The target was uroporphyrinogen-III synthase from Campylobacterales.

Target sequence: MPIYVLSDKPVEGAKNLAIFTIQAMQVQPVLTHYDALIFTSKNGVAVLDAMRLPWKKIPAYAIAPQTAKAIKNRAGNLRYVGKTKHGDSFAHELVPLLAGKRVLYVRGKHVVSSLHTILRTHGIACDEAIVYETVCQTPSKPIVLPKGATIIFSSPSTIHCFLQNVPWDESYHAIAIGRTTAGHFPPHIHPTVADTTSIESCVSKAIAHYVVTK

Starting minibinder sequence: AYILRLRSRDGNRFTARISGDLSEDELERKIARAVFEYLRTFGLTLDDIEVEDFSDDEDDDGSSSRIEFVQ

A model of the two together, with the target as the first chain:
């Protein structure tokens, strides 16, 4: 089955296209005096933890189950998991929960969400910490995909990195991990959205699609 | 019931019976589970296998799902 995933780590059931890296920014976020941390990516959790900063006792708010799992696996203080899993909708979920609090939005460099602006417009003291960047790699060998390949995209940055390295073929099928990622495709690519926001859900949907279509 | 038949490059065959009385989401999950069980049983990857057949067998009223391995 010609199923590919853009991931920085091995994924069971798919071939990995390692065409990006997550690079920590050269920053030292100050965590004192924050009542809450907001995470919109597992990568923000991993990078902040690798900085050995005292983040684990601060109440953490996760956009989606994958981000929540990253917090729990590192013994973080998980308080909330987003229901909508979309940045702007997640911000609106947080407004009543974070009223009167000082919060730190832990984010990547290339985020397109209005989360920070929405929170501040609703009177929530929200600062941003840009802690990582997704950096596209040029692979040492040309990437050649078979006709009818299914490609799984786990973030908006993975779309950008793929299209820099691989011309889009009309026979390809795109699967987006969630609606935020799905919204970042160029107009000529119409992705299928996974049932849940996990790589496992994406792989399951890809396999079922291949089996049903033969 | 749906009958899923898979074959490896090594000639190993796998047949799964999947209930036809499932939602689309449940059917997709059961298909993927069956494929993963085949891969794990034989130490294979998705590149090592192909779909021989996926068909609705209405003579087999799929009140239960079973996975069986056929050499």
């Amino acid at each position: 089955m010609p199923i590919y995933v853009l991931s920085d780590k091995p994924v069971e059931g798919a071939k990995n296209l390692a065409i990006f890296t997550i690079q920590a920014m050269q920053v030292q976020p100050v965590l004192t005096h924050y009542d809450a941390l907001i995470f919109t990516s597992k990568n923000g959790v991993a990078v902040l933890d690798a900085m050995r900063l005292p983040w684990k006792k601060i109440p953490a708010y996760a956009i989606a189950p994958q981000t929540a799992k990253a917090i729990k696996n590192r013994a973080g203080n998980l308080r909330y998991v987003g229901k909508t899993k979309h940045g702007d909708s997640f911000a609106h979920e947080l407004v009543p929960l974070l009223a009167g609090k000082r919060v730190l939005y832990v984010r990547g460099k290339h985020v397109v969400s209005s989360l920070h602006t929405i929170l501040r417009t609703h009177g929530i003291a929200c600062d941003e910490a840009i802690v990582y960047e997704t950096v596209c790699q040029t692979p040492s060998k040309p990437i050649v995909l078979p006709k009818g390949a299914t490609i799984i995209f786990s973030s908006p940055s993975t779309i950008h990195c793929f299209l820099q390295n691989v011309p889009w073929d009309e026979s390809y099928h795109a699967i987006a991990i969630g609606r935020t990622t799905a919204g970042h495709f160029p107009p000529h690519i119409h992705p299928t959205v996974a049932d849940t926001t996990s790589i496992e859900s994406c792989v399951s949907k890809a396999i079922a699609h291949y089996v049903v279509t033969k | 019931a749906y009958i899923l038949r898979l074959r490896s490059r090594d000639g190993n065959r796998f047949t799964a019976r999947i209930s036809g009385d499932l939602s689309e989401d449940e059917l997709e999950r059961k298909i993927a589970r069956a494929v993963f069980e085949y891969l794990r049983t034989f130490g294979l990857t998705l590149d090592d296998i192909e779909v021989e057949d996926f068909s609705d067998d209405e003579d087999d009223d799929g009140s239960s799902s079973r996975i069986e391995f056929v050499q």

All structures were modeled, and every effect on binding is an estimate that has not been tested by experiment.

## Step 1: L4E and D25E

The starting design served as the first reference. Its Leu4, on the first strand, lay against target Val211, and its helical Asp25 sat near the like-charged target Asp195. With both changed to glutamate, computed binding went down sharply, and the pair was dropped. No reliable pose emerged. A charge beside Val211 may have been costly, but neither substitution was tested alone.

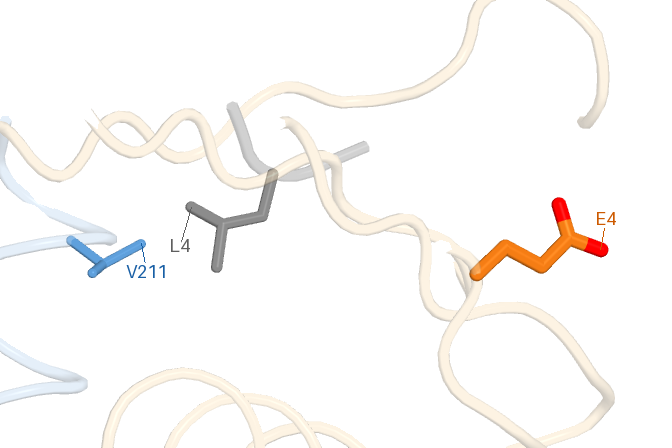
L4E overlaid on the reference pose near target Val211, with the old side chain gray, the new one orange and the target blue. The close-ups each come from a single predicted structure, whose polar contacts are dashed; the text goes by what most predictions agree on, which may be fewer bonds.

## Step 2: D25S

Binder Asp25, the neighbor of target Asp195, next became serine. This substitution was computed to be favorable and entered the reference. Ser25 formed a hydrogen bond with Asp195, so a small, neutral hydroxyl probably turned a repulsion into an attraction.

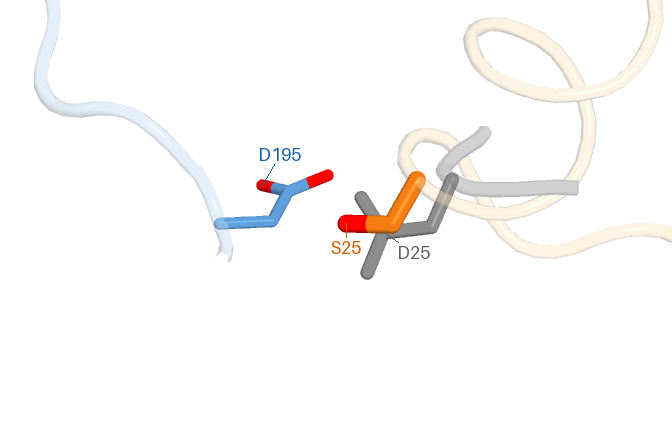
D25S beside target Asp195.

## Step 3: F54R

Arginine replaced Phe54, a third-strand binder residue that rested on target Val211 and Val212. The variant was expected to be a much weaker binder and was discarded. It could not be placed with confidence, perhaps because a flexible, charged side chain suited the two valines poorly.

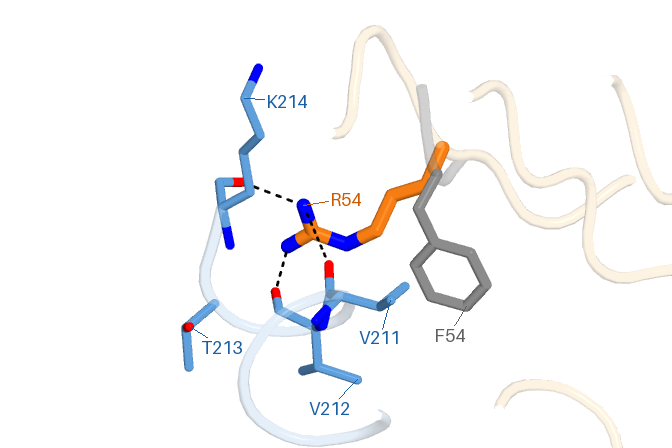
F54R with target Val211, Val212, Thr213 and Lys214.

## Step 4: F36L and L39A

In the binder helix, Phe36 touched target Glu12, Gly13, Val203 and Ile207, whereas Leu39 had no consistent target partner. Shrinking them to leucine and alanine was expected to enhance affinity, and both substitutions were kept. Leu36 retained Glu12 and Ile207, and Ala39 remained unengaged. Leucine may have fitted more comfortably, but the contacts did not explain the gain or show which substitution caused it.

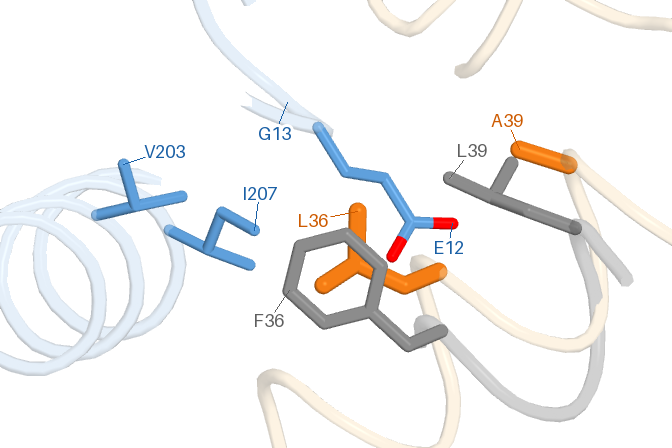
F36L and L39A with target Glu12, Gly13, Val203 and Ile207.

## Step 5: E28Y and D47E

The binder's helical Glu28 formed a salt bridge with target Lys205, touched Ala208 and lay near Asp195, while its loop residue Asp47 paired with target Lys15. Changing them to tyrosine and glutamate left computed binding about level, and the reference stood.

Glu47 preserved its salt bridge, and Tyr28 leaned on target Ala208 and Val212. This new packing may have offset the loss of the Lys205 bridge and of the links from binder Ser25 to Asp195 and binder Leu36 to target Glu12.

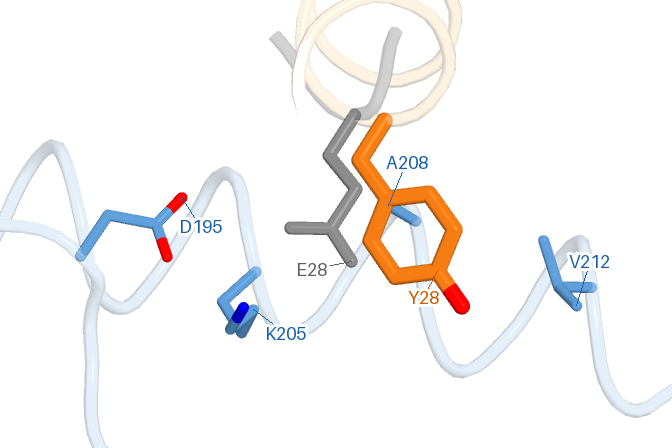
E28Y among target Asp195, Lys205, Ala208 and Val212.

## Step 6: I31F and A32L

Two binder helix residues were enlarged: Ile31, which met target Val211, and Ala32, which met target Ser204 and Ile207. The combination was computed to be strongly unfavorable and was not retained. The model gave no dependable pose. Extra bulk at either position could have held the helix away from the target.

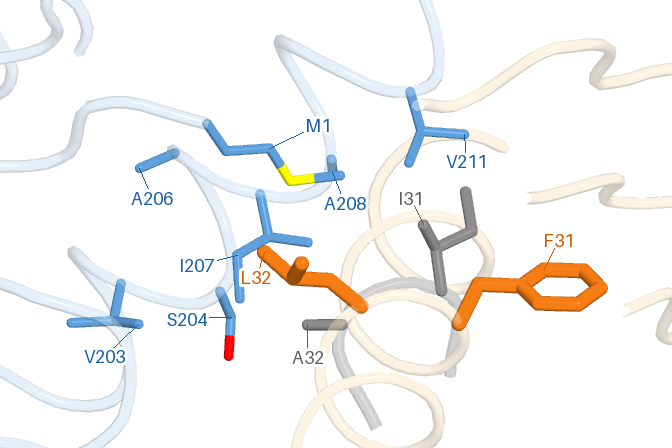
I31F and A32L superimposed on the reference pose, with target residues including Ser204, Ile207 and Val211.

## Step 7: V51A

Val51, on the binder's third strand, contacted target Val211 and Lys214. Trimming it to alanine made little difference to expected affinity, so the reference kept valine. Ala51 still reached Val211, suggesting that the lost Lys214 contact contributed little.

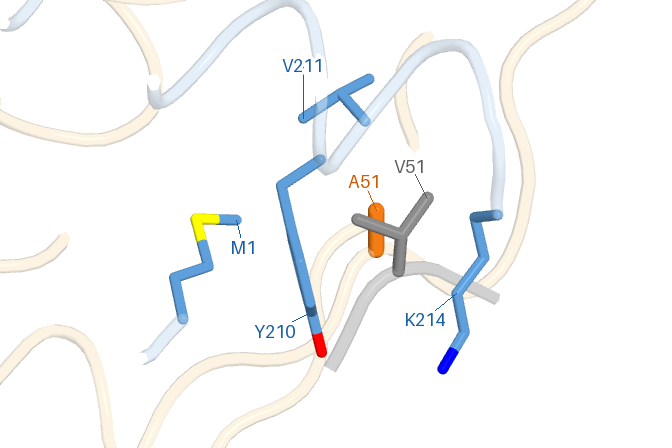
V51A with target Met1, Tyr210, Val211 and Lys214.

## Step 8: E28A and V35L

Alanine replaced binder Glu28, the partner of target Lys205 and Ala208, and leucine replaced the helical Val35, which sat against target Met1 and Ile207. Computed binding went down steeply, and both were rejected. No convincing complex was predicted. Because tyrosine had been tolerated at position 28, the missing salt bridge seemed an incomplete explanation. Alanine may have offered too little packing in exchange, or Leu35 may have crowded its site.

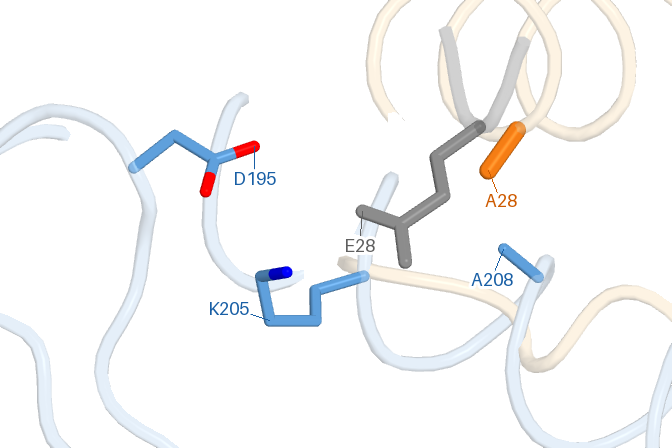
E28A laid over the reference pose near target Asp195, Lys205 and Ala208.

## Step 9: L36V and R40L

On the binder helix, Leu36 touched target Glu12 and Ile207, and Arg40 formed a salt bridge with the same Glu12. Substituting valine and leucine was expected to reduce affinity greatly, so the reference was unchanged. Val36 only grazed Ile207, Leu40 scarcely reached Glu12, and binder Leu4 lost target Val211. Both the shorter reach and the missing positive charge plausibly contributed.

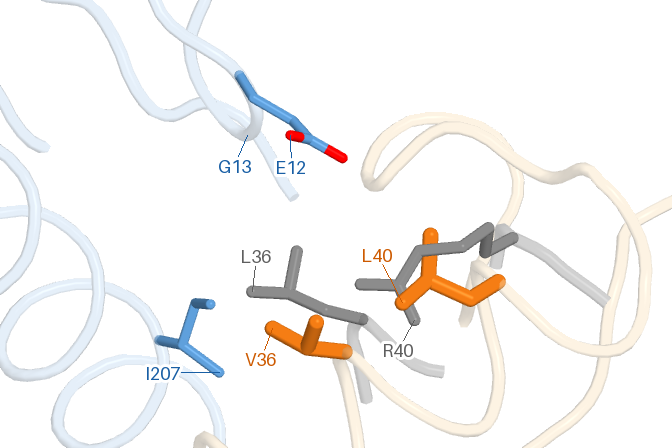
L36V and R40L with target Glu12, Gly13 and Ile207.

## Step 10: E28W

Binder Glu28, still paired with target Lys205 and touching Ala208, became tryptophan. The variant was expected to bind about as well as the reference and was not adopted. Trp28 spread across target Lys205, Ala208, His209 and Val212. However, the salt bridge disappeared, and binder Ser25, Leu36 and Val51 lost target Asp195, Glu12 and Lys214, respectively. As with tyrosine, gains and losses appeared to cancel.

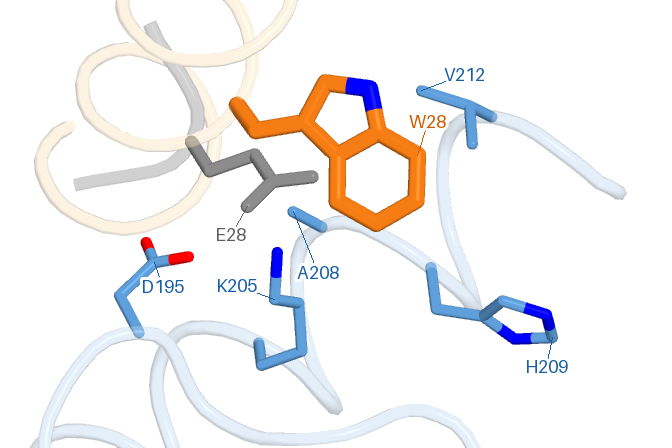
E28W with target Asp195, Lys205, Ala208, His209 and Val212.

## Step 11: T45S and D53V

Neither Thr45, in a binder loop, nor Asp53, on the third strand, made lasting contact with the target. When they became serine and valine, computed binding went up, and this variant became the reference.

Ser45 merely brushed target Lys15, but Val53 settled against target Val211 and made backbone hydrogen bonds with Val212 and Lys214. Binder Val51 gained a backbone bond to Val212 and contact with target Met1, and binder Glu52 formed a salt bridge with Lys214. Meanwhile, binder Leu4 and Ile31 left Val211, and Val51 left Lys214. Valine favors strand conformations and probably helped the two backbones pair, although its effect was not separated from that of T45S.

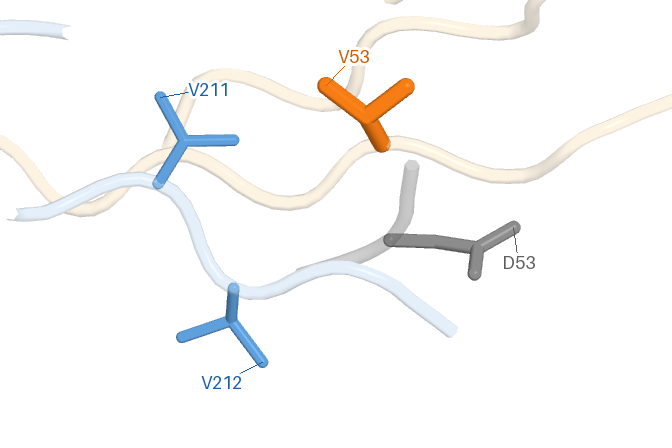
D53V near target Val211 and Val212, with the previous binder overlaid on the new pose.

## Step 12: E28R and L36K

Positive charges replaced binder Glu28, which paired with target Lys205, and binder Leu36, which lay against target Glu12 and Ile207. The pair was computed to be highly unfavorable and was set aside. The binding pose became uncertain. Arg28 may have repelled Lys205, and Lys36 may have been a poor partner for the nonpolar Ile207 despite the nearby Glu12.

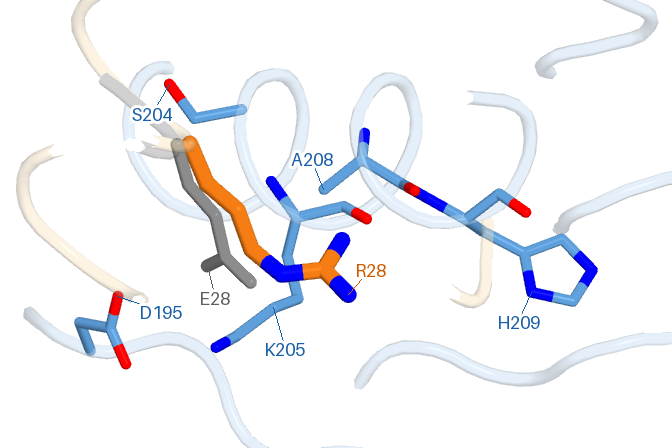
E28R placed on the reference pose among target Asp195, Ser204, Lys205, Ala208 and His209.

## Step 13: L36V

Binder Leu36, spanning target Glu12 and Ile207, was now changed to valine alone. The result was expected to be a far weaker binder, and leucine stayed. Val36 kept Glu12 but lost Ile207, while binder Leu46 gained packing against target Met1. Valine, shorter and less suited to helices, probably could not fill the site. This substitution alone could therefore have explained step 9.

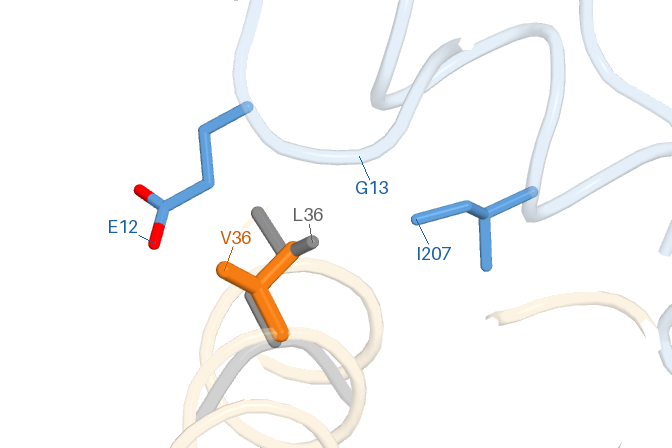
L36V beside target Glu12, Gly13 and Ile207.

## Step 14: S25G and I49Y

Glycine replaced binder Ser25, which was hydrogen-bonded to target Asp195, and tyrosine replaced the third-strand Ile49, which lightly touched target Met1. Computed binding went down markedly, and neither was carried forward. Gly25 made only marginal contact with Asp195, and Tyr49 engaged Met1 no better than before. The lost hydrogen bond and a more flexible helix were plausible causes, though a cost from tyrosine could not be excluded.

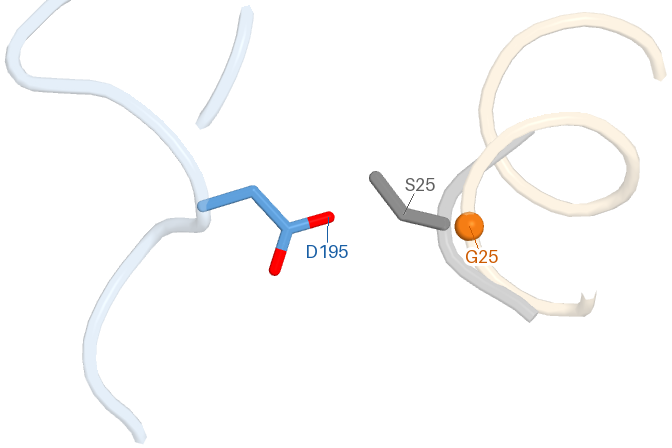
S25G next to target Asp195.

## Step 15: D48E

Asp48, a binder loop residue without a persistent target contact, was lengthened to glutamate. The substitution was expected to reduce affinity and was left out. Glu48 found no regular partner either, so the contacts did not explain the decline.

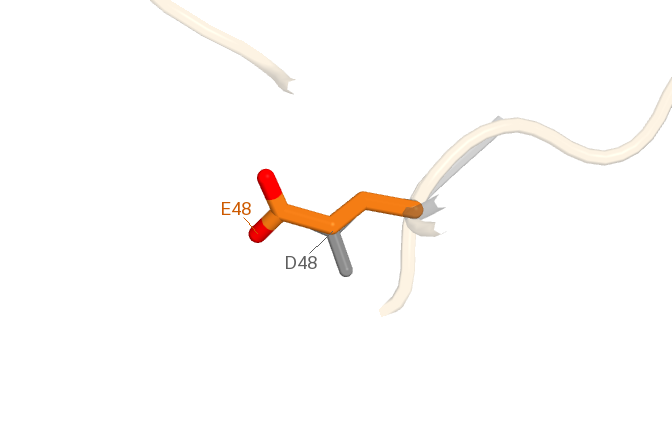
D48E, with no target residue near enough to be drawn.

## What the predictions favor

The best design came from step 11 and carried D25S, F36L, L39A, T45S and D53V. It had a confidently modeled interface and was expected to be a much stronger binder than the starting design.

Final sequence: AYILRLRSRDGNRFTARISGDLSESELERKIARAVLEYARTFGLSLDDIEVEVFSDDEDDDGSSSRIEFVQ

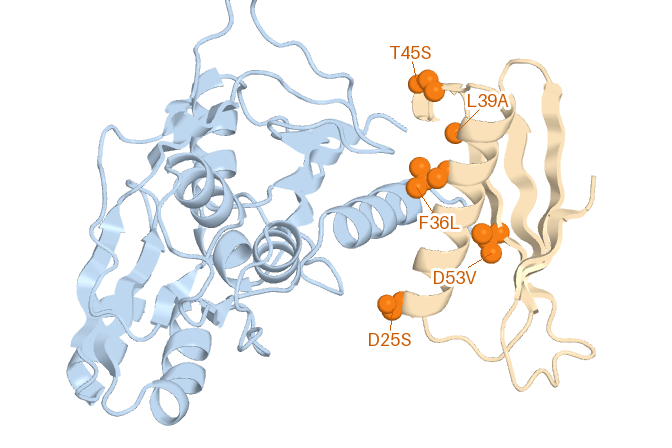
The final complex, with the target pale blue, the binder pale orange and the substituted side chains as orange spheres.

The predictions favored a binder helix with closely fitted nonpolar side chains, Ala32, Val35 and Leu36, around target Ile207. Polar partners flanked them: a neutral Ser25 for target Asp195, Arg40 for target Glu12, and Glu28 for target Lys205, although aromatic residues served about equally at position 28. In the following loop, Leu46 made a backbone bond to target Met1, and an acidic residue at 47 paired with target Lys15.

The favored third strand ran along target Val211 to Lys214, using backbone hydrogen bonds, Glu52 for a salt bridge, and nonpolar residues at 51, 53 and 54. The predictions argued directly against valine at 36, arginine at 54 and, less strongly, glutamate at 48. Paired substitutions suggested, with less certainty, avoiding charge at 4, glycine at 25, positive charge at 28 or 36, and added bulk at 31, 32 or 35.